# Antibody recognition of a nickel-type superoxide dismutase maturation protease

The target was the nickel-type superoxide dismutase maturation protease of an Anaerolineales bacterium.

Target sequence, possibly a single domain: MKTARWLFPPLLVVFLLFMWGGWHKRELVLWAVGRRRRFRVVENSMLPTFREGDEVLVAVGEKRPFSPGDIVIAQHPLKEIKLIKRVDRVLADGRLFLLGDNPAESSDSRAFGPVVQQMIIGRVTGKF

Starting antibody Fv, with heavy (HC) and light (LC) chains each numbered sequentially: VH: QVQLQESGPGLVKPSETLSLTCTVSGYSISSIGNWNWIRQPFGKGLEWMGYIPGDDFVEFNPSLKNRVTISRDTSKNQFSLKLSSVTAADTAVYYCARSVNKNHTAYWGQGTTVTVSS VL: DIQMTQSPSSLSASVGDRVTITCRASQDIRNYLNWYQQKPGKAPKLLIYYSSNLSSGVPSRFSGSGSGTDYTFTISSLQPEDIATYFCQQDRYFPWTFGGGTKLEIK

Predicted structure:
């Protein structure tokens, strides 16, 4: 089960973003104006995409609908924890079917069903 | 020592509703897991009928839609199947099962035979 | 629906033989493929999940491999207790579907 911890970004985060190329400068600005939050990956359901201990930036407050392929932070539908998963598909009623990139180690919509879009905290936009 | 046990009538008349209950022991049905109904016509393959991970979501095999109801009763640690308007084609062994992908453990009931006949 | 074509439909082999069963999906299921063993009169038992992972307590003579649409289940050295019907199942797309099964017998 993946959980994420919100962190206030330090100067080290700025340095790591510069190592990821030019578009990370946009993400830094968006973070500074409150359009991004930082979360830490705590399990291995998203291997090889994310490893335990990786930190991700998450776009919050987006009004566009989520699409297949998006990586999201979501509230778990049955527990008081947060998840990091990939949107596999959008169902006809608008709910999202979520899968981990490491299916053998992932508890995802195969176990808890699809989630309503209101349970999505935001879309992952980068990794440090 | 999770155990699942199917119960219900072994004989159902055509056009009536088949009703089965799965009683779960050694594990809380409120816990994460998908709670499935699967059937196997005699001498044939397995057919997934549907599952219920929580009270506000149920997914069904489209070939059975409009006839299948799956529900759970957490106070009795049970989940149930209703299949309406049965015909002889619904004669099968019916299994309840728990599958949790991360844990890779699947628990199946022993199966109960339901015959649809006049 | 994703059709799972399993072959052979039946198989006879001797104790100690290497046994191979194949399963083909009608479209890419990205390794979301499980293998079950069903002994006569019993419920199915999960042996392999996500193409190649052994379920807890399953002997190491059982293995699985494959990707995309083509998957293989292997018993490296057949034992008398392995007499059963084996079938694959995909859990990538609803409805989850099973292969037609392979009946395995000892010569």
């Amino acid at each position: 089960m993946k959980t994420a911890r919100w962190l206030f970004p330090p100067l080290l985060v700025v340095f790591l973003l510069f190592m990821w190329g030019g578009w990370h400068k946009r993400e830094l600005v968006l973070w500074a104006v409150g359009r991004r939050r930082r979360f830490r990956v705590v399990e291995n359901s998203m291997l090889p995409t994310f490893r335990e201990g990786d930190e991700v930036l998450v776009a919050v407050g987006e009004k566009r609908p989520f699409s297949p392929g998006d990586i999201v932070i979501a509230q778990h539908p049955l527990k008081e924890i947060k998840l990091i998963k990939r949107v596999d598909r959008v169902l006809a009623d608008g709910r999202l079917f979520l899968l981990g990139d490491n299916p053998a180690e992932s508890s995802d919509s195969r176990a808890f069903g699809p989630v309503v879009q209101q349970m999505i905290i935001g879309r992952v936009t980068g990794k440090f | 020592q999770v155990q699942l046990q199917e119960s219900g009538p072994g004989l159902v008349k055509p056009s009536e509703t088949l009703s089965l209950t799965c009683t779960v022991s050694g594990y809380s049905i409120s816990s994460i897991g998908n709670w499935n109904w699967i059937r196997q016509p005699f001498g044939k393959g397995l057919e997934w009928m549907g599952y219920i991970p929580g009270d506000d979501f149920v997914e069904f095999n489209p070939s059975l839609k409009n006839r299948v109801t799956i529900s759970r009763d957490t106070s009795k640690n049970q989940f149930s199947l209703k299949l309406s308007s049965v015909t002889a084609a619904d004669t099968a062994v019916y299994y309840c099962a728990r599958s949790v992908n991360k844990n890779h453990t699947a628990y199946w009931g022993q199966g109960t035979t339901v015959t649809v006949s006049s | 629906d994703i059709q799972m074509t399993q072959s052979p439909s039946s198989l006879s082999a001797s104790v100690g033989d290497r046994v191979t069963i194949t399963c083909r999906a009608s479209q890419d299921i990205r390794n979301y493929l499980n293998w079950y063993q069903q002994k006569p009169g019993k419920a199915p038992k999960l042996l392999i999940y996500y193409s190649s992972n052994l379920s807890s307590g399953v002997p190491s003579r059982f293995s699985g491999s494959g990707s995309g649409t083509d998957y293989t289940f292997t018993i490296s050295s057949l034992q008398p207790e392995d007499i059963a019907t084996y079938f694959c199942q995909q859990d990538r797309y609803f409805p989850w579907t099973f292969g037609g099964g392979t009946k395995l017998e000892i010569k």

All structures, and all gains, losses and neutral effects on binding, were computed rather than measured.

## 1. HC P53F

The HC P53F mutant was predicted to be a worse binder than its parent, the starting sequence. An aromatic ring replaced a rigid proline in CDR-H2, but neither antibody could be placed reliably on the target, so contacts offered no explanation.

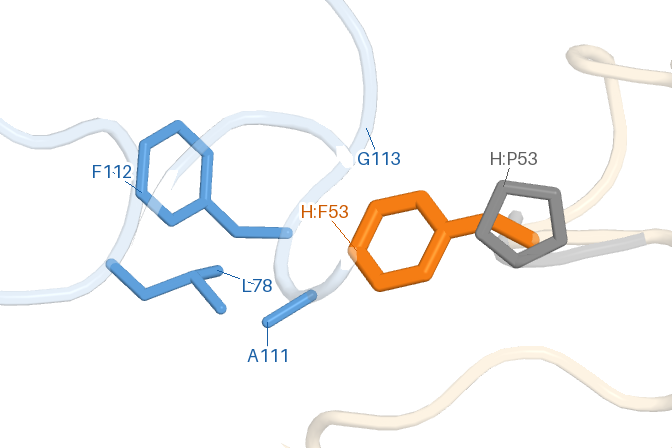
HC P53F near target L78 and A111–G113, with the parent laid onto the mutant's pose (old side chain gray, new orange, target residues blue). The close-ups each come from a single predicted structure, whose polar contacts are dashed; a bond that most other predictions lack is treated as absent in the text.

## 2. HC N34S

With HC N34S, computed binding improved over the parent sequence. A defined complex emerged, in which this CDR-H1 serine hydrogen-bonded to the backbone of target R110, rested against target A111 and shared a main-chain hydrogen bond with it. The shorter side chain probably allowed a close approach to this helix. The substitution was kept.

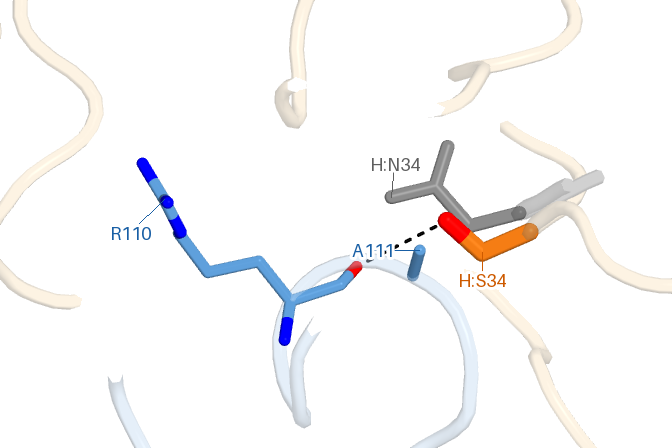
HC N34S beside target R110 and A111.

## 3. HC S31I, LC Y32R and LC N53D

When HC S31I, LC Y32R and LC N53D were applied, predicted binding weakened greatly, leaving no reliable binding mode. HC S31 and LC N53 had only grazed the target, whereas LC Y32, in CDR-L1, had lain against target L99, P103 and R110. Replacing that ring with a positive charge was a plausible cause, though not an isolated one.

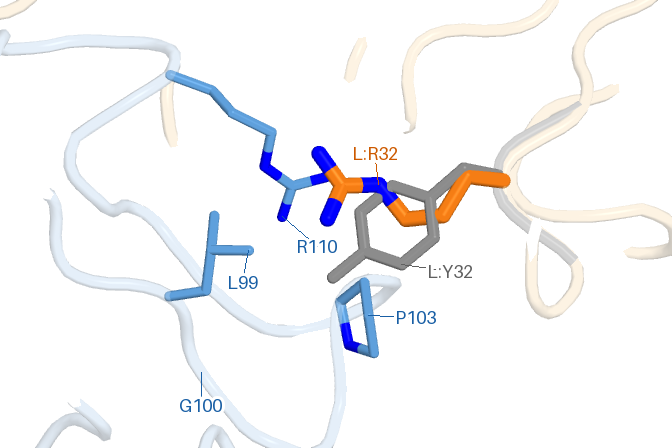
LC Y32R, laid onto the parent's pose, near target L99, P103 and R110.

## 4. HC S34Y and HC Y51D

Compared with the parent sequence, the mutant carrying HC S34Y and HC Y51D showed a large loss of predicted affinity, and its placement became uncertain. HC S34 and HC Y51 had hydrogen-bonded to the target backbone at R110 and S109, respectively. Added bulk or a carboxylate near backbone carbonyls could each have spoiled the fit.

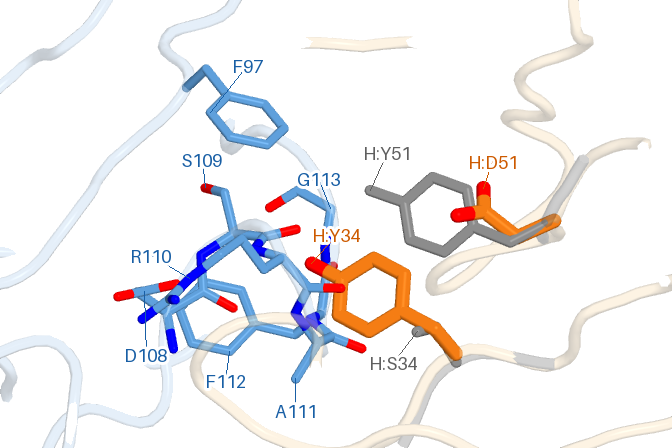
HC S34Y and HC Y51D, laid onto the parent's pose, near target D108–G113.

## 5. HC G33L and HC S34W

The mutant with HC G33L and HC S34W was expected to lose much of its affinity. Both small CDR-H1 residues had sat next to target A111, and their enlargement left no dependable model of the complex. Crowding at HC 34 was again a possible cause.

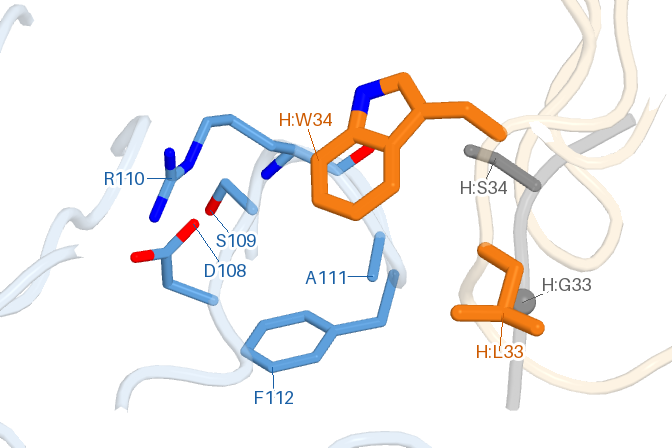
HC G33L and HC S34W, laid onto the parent's pose, near target D108–F112.

## 6. HC D56F, HC N101F and LC R92Q

Together, HC D56F, HC N101F and LC R92Q severely hurt modelled binding, and no clear orientation remained. HC D56 had formed a salt bridge with target R95, and LC R92 with target D88, while HC N101 had brushed target S107. The loss of complementary charges probably contributed.

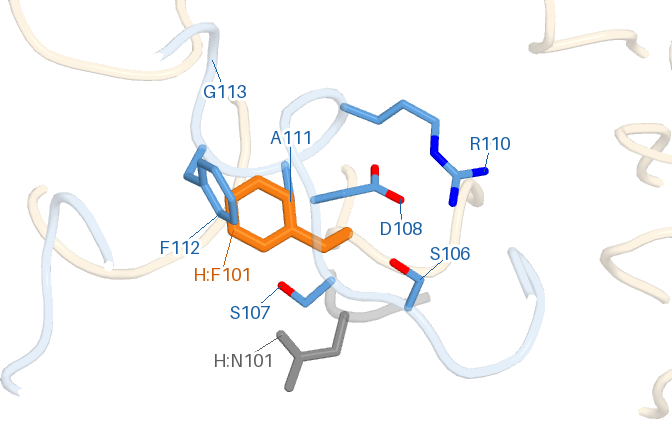
HC N101F, laid onto the parent's pose, near target S107, R110 and A111.

## 7. HC F57Y

The HC F57Y mutant was predicted to be a better binder than the parent sequence, and replaced it. This CDR-H2 ring stayed against target R95 and P114 but left L91. Elsewhere, LC R92 gained a backbone hydrogen bond to target R89, and LC W96 met target R110. The new hydroxyl had no evident partner, so the benefit may have been indirect.

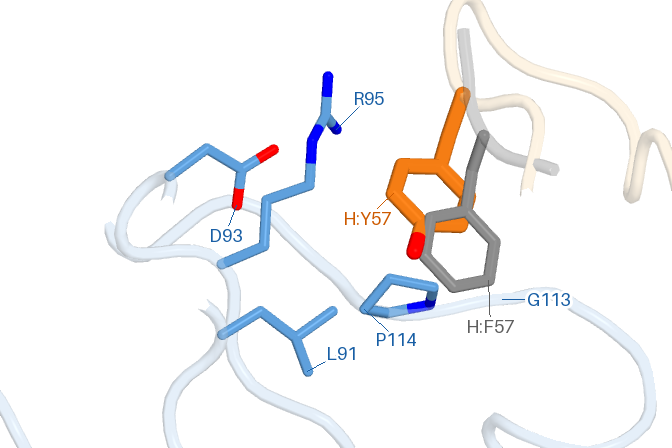
HC F57Y among target L91, R95 and P114.

## 8. LC R92Q

With LC R92Q alone, computed binding deteriorated sharply, and the complex became ill-defined. The CDR-L3 arginine had made a salt bridge with target D88 and a backbone hydrogen bond to target R89. Neutral glutamine could not supply the ion pair, whose value apparently outweighed any repulsion from R89.

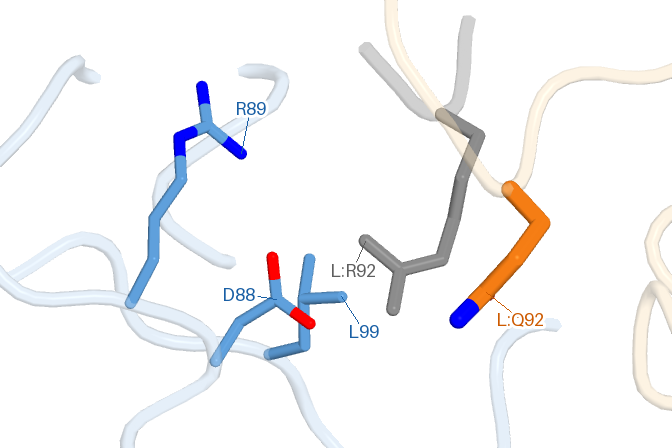
LC R92Q near target D88, R89 and L99.

## 9. LC Y32K

When LC Y32K was applied, predicted binding weakened greatly. Lysine still touched target P103, but gave up the tyrosine's packing against target L99 and R110 and put a like charge near the latter. The antibody shifted, rearranging HC contacts too. As with the earlier arginine, a flexible cation seemed a poor substitute for the ring.

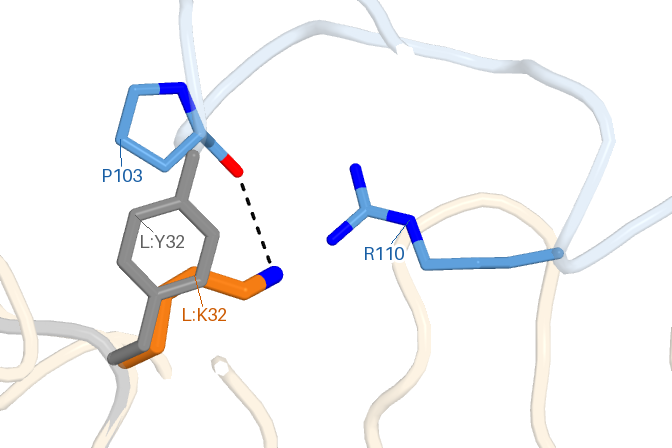
LC Y32K near target P103 and R110, with the parent laid onto the mutant's pose.

## 10. HC P53F and HC D55T

Relative to the parent sequence, the mutant carrying HC P53F and HC D55T showed a gain in predicted affinity, and both substitutions were kept. Phenylalanine extended the proline's contact with target F112 and G113 to R110 and A111. Threonine settled against target P77 and L78, whereas aspartate had only skimmed target R95. The main-chain bond to target A111 passed from HC S34 to HC G33.

HC P53F had been unfavorable in the starting sequence, so its effect probably depended on the surrounding residues.

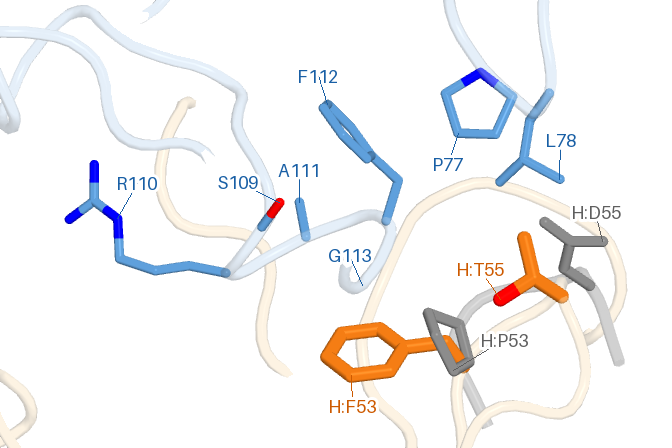
HC P53F and HC D55T with target P77, L78 and S109–G113.

## 11. HC I32V, HC N103K and LC D91E

The mutant with HC I32V, HC N103K and LC D91E was expected to gain affinity, and became the parent sequence. LC E91 formed a salt bridge with target R110, which the shorter aspartate presumably could not reach. HC V32 kept contact with target A111 and added K79, while HC K103 newly grazed target A104 and E105. The ion pair was an attractive explanation, but the contributions were not separated.

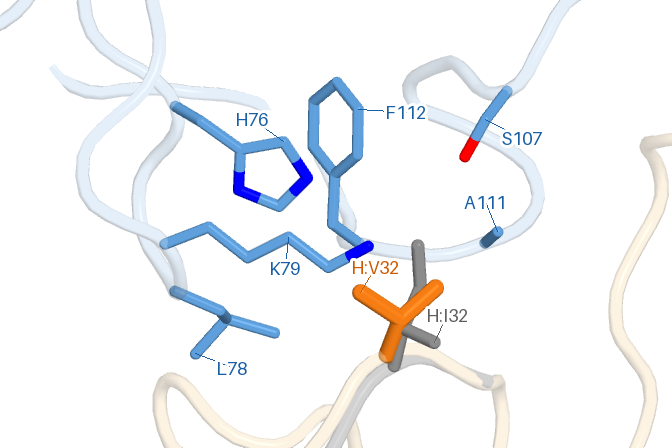
HC I32V near target H76, K79, A111 and F112.

## 12. HC T55W and HC K102F

The combination of HC T55W and HC K102F hurt modelled binding. Tryptophan retained target P77 but lost L78. In CDR-H3, phenylalanine lay along target A104–S107 but forfeited the lysine's salt bridge with target E43. Either loss might have outweighed the added aromatic surface.

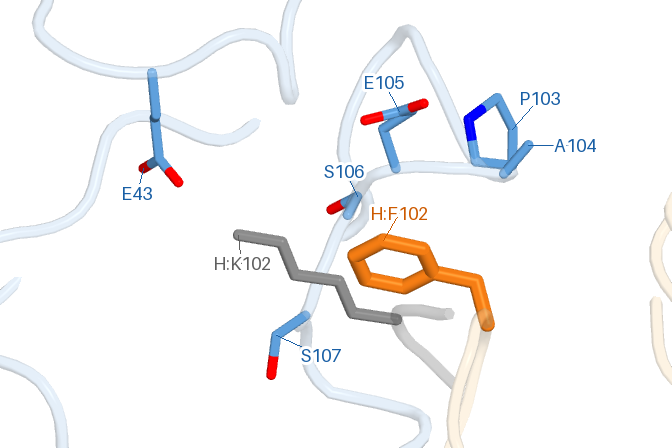
HC K102F near target E43 and P103–S107.

## 13. LC N53F

The LC N53F mutant was predicted to be about as good a binder as the parent sequence, which was retained. This CDR-L2 ring packed against target A104, which asparagine had scarcely reached. Covering so small a side chain apparently added little.

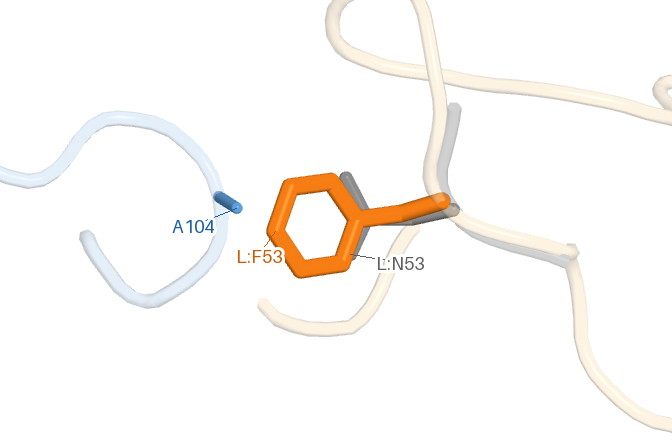
LC N53F beside target A104.

## 14. HC S30D and HC Y57R

With HC S30D and HC Y57R, computed binding deteriorated steeply. Tyrosine had leaned on target L91, R95 and P114 in this parent, whereas arginine merely brushed P114, perhaps repelled by R95. Aspartate lost the serine's faint contact with target L78, and HC V32 and HC G33 lost their hold on target A111. A new salt bridge between HC E59 and target R95 did not compensate.

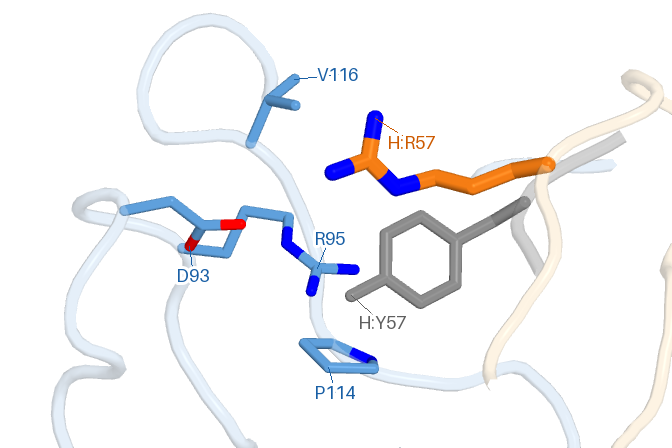
HC Y57R near target D93, R95 and P114, with the parent laid onto the mutant's pose.

## 15. HC S31G and HC G33F

When HC S31G and HC G33F were applied, predicted binding strengthened, and both were carried forward. Their own contacts did not explain the gain: HC 31 still grazed target L78, and HC 33 kept its main-chain bond to target A111. The loops may have settled differently, since HC V32 traded target K79 for H76 and F112, and HC N101 moved its hydrogen bond from target S106 to S107.

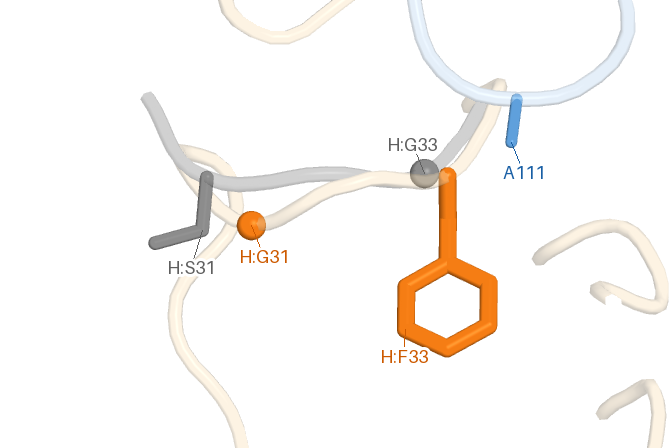
HC S31G and HC G33F with target A111.

## 16. HC G31N and HC Y57V

Compared with the parent sequence, the mutant carrying HC G31N and HC Y57V showed a large loss of predicted affinity. Asparagine added only a light touch on target K79, while neighboring HC V32 lost target A111 and F112. HC V57 reached target P114 but no longer R95, again suggesting that a ring suited this site.

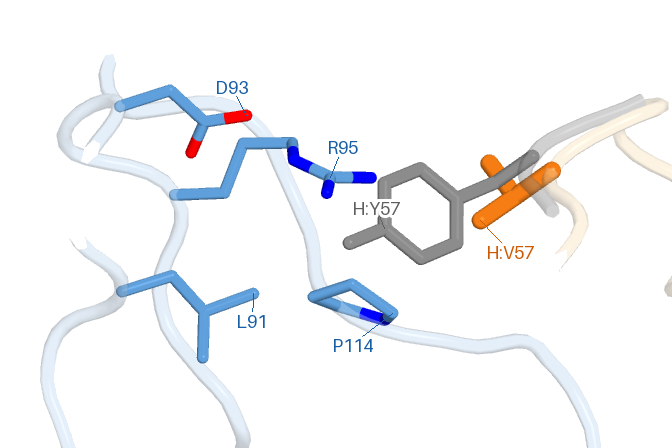
HC Y57V near target L91, R95 and P114.

## 17. HC V32I and HC F33A

The mutant with HC V32I and HC F33A was expected to lose affinity. Isoleucine gained target L78 and K79 but lost F112, and alanine preserved the main-chain bond to target A111. HC N101 shifted from target S107 and A111 to D108 and R110. These mixed changes did not single out a cause.

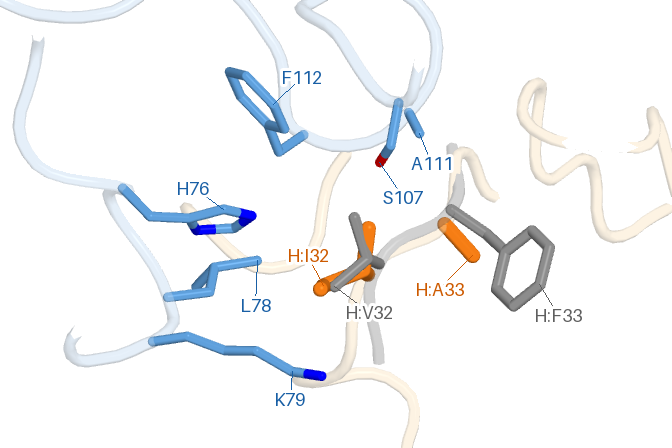
HC V32I and HC F33A near target H76, L78, K79, A111 and F112.

## The resulting antibody and the target's preferences

Mutant 15 was the best overall, with a confidently modelled interface and far better predicted binding than the start. It carried HC S31G, I32V, G33F, N34S, P53F, D55T, F57Y and N103K, together with LC D91E.

Final sequence: VH: QVQLQESGPGLVKPSETLSLTCTVSGYSISGVFSWNWIRQPFGKGLEWMGYIFGTDYVEFNPSLKNRVTISRDTSKNQFSLKLSSVTAADTAVYYCARSVNKKHTAYWGQGTTVTVSS VL: DIQMTQSPSSLSASVGDRVTITCRASQDIRNYLNWYQQKPGKAPKLLIYYSSNLSSGVPSRFSGSGSGTDYTFTISSLQPEDIATYFCQQERYFPWTFGGGTKLEIK

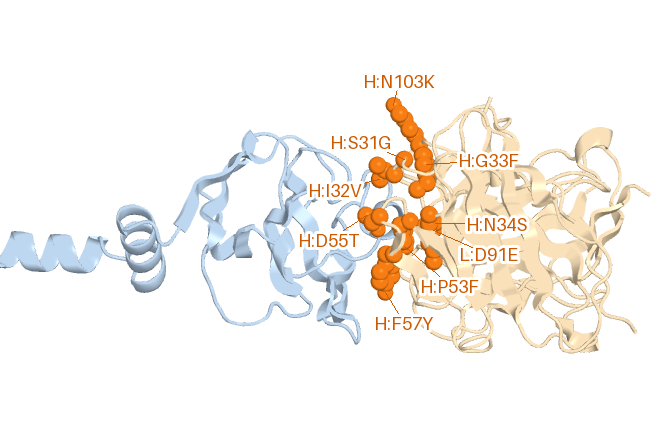
The final complex, with the target pale blue, the antibody pale orange and side chains differing from the start as orange spheres.

The predictions favored a close fit around the target's S109–F112 helix. This involved a small serine at HC 34, a compact valine at HC 32, phenylalanine at HC 53, and a main-chain bond from HC 33, best as phenylalanine paired with HC G31. Around that core, they favored tyrosines at LC 32, against target L99, P103 and R110, and at HC 57, against target R95 and P114. Long charged side chains paired LC R92 with target D88 and LC E91 with target R110. HC T55 covered target P77 and L78, while HC N101, HC K102, LC Y49 and LC Y50 lined the target's P103–S107 loop.

The predictions most clearly disfavored a positive charge at LC 32 and the loss of one at LC 92. On evidence from combined substitutions only, they also argued against bulky residues at HC 34 and against removing the ring at HC 57.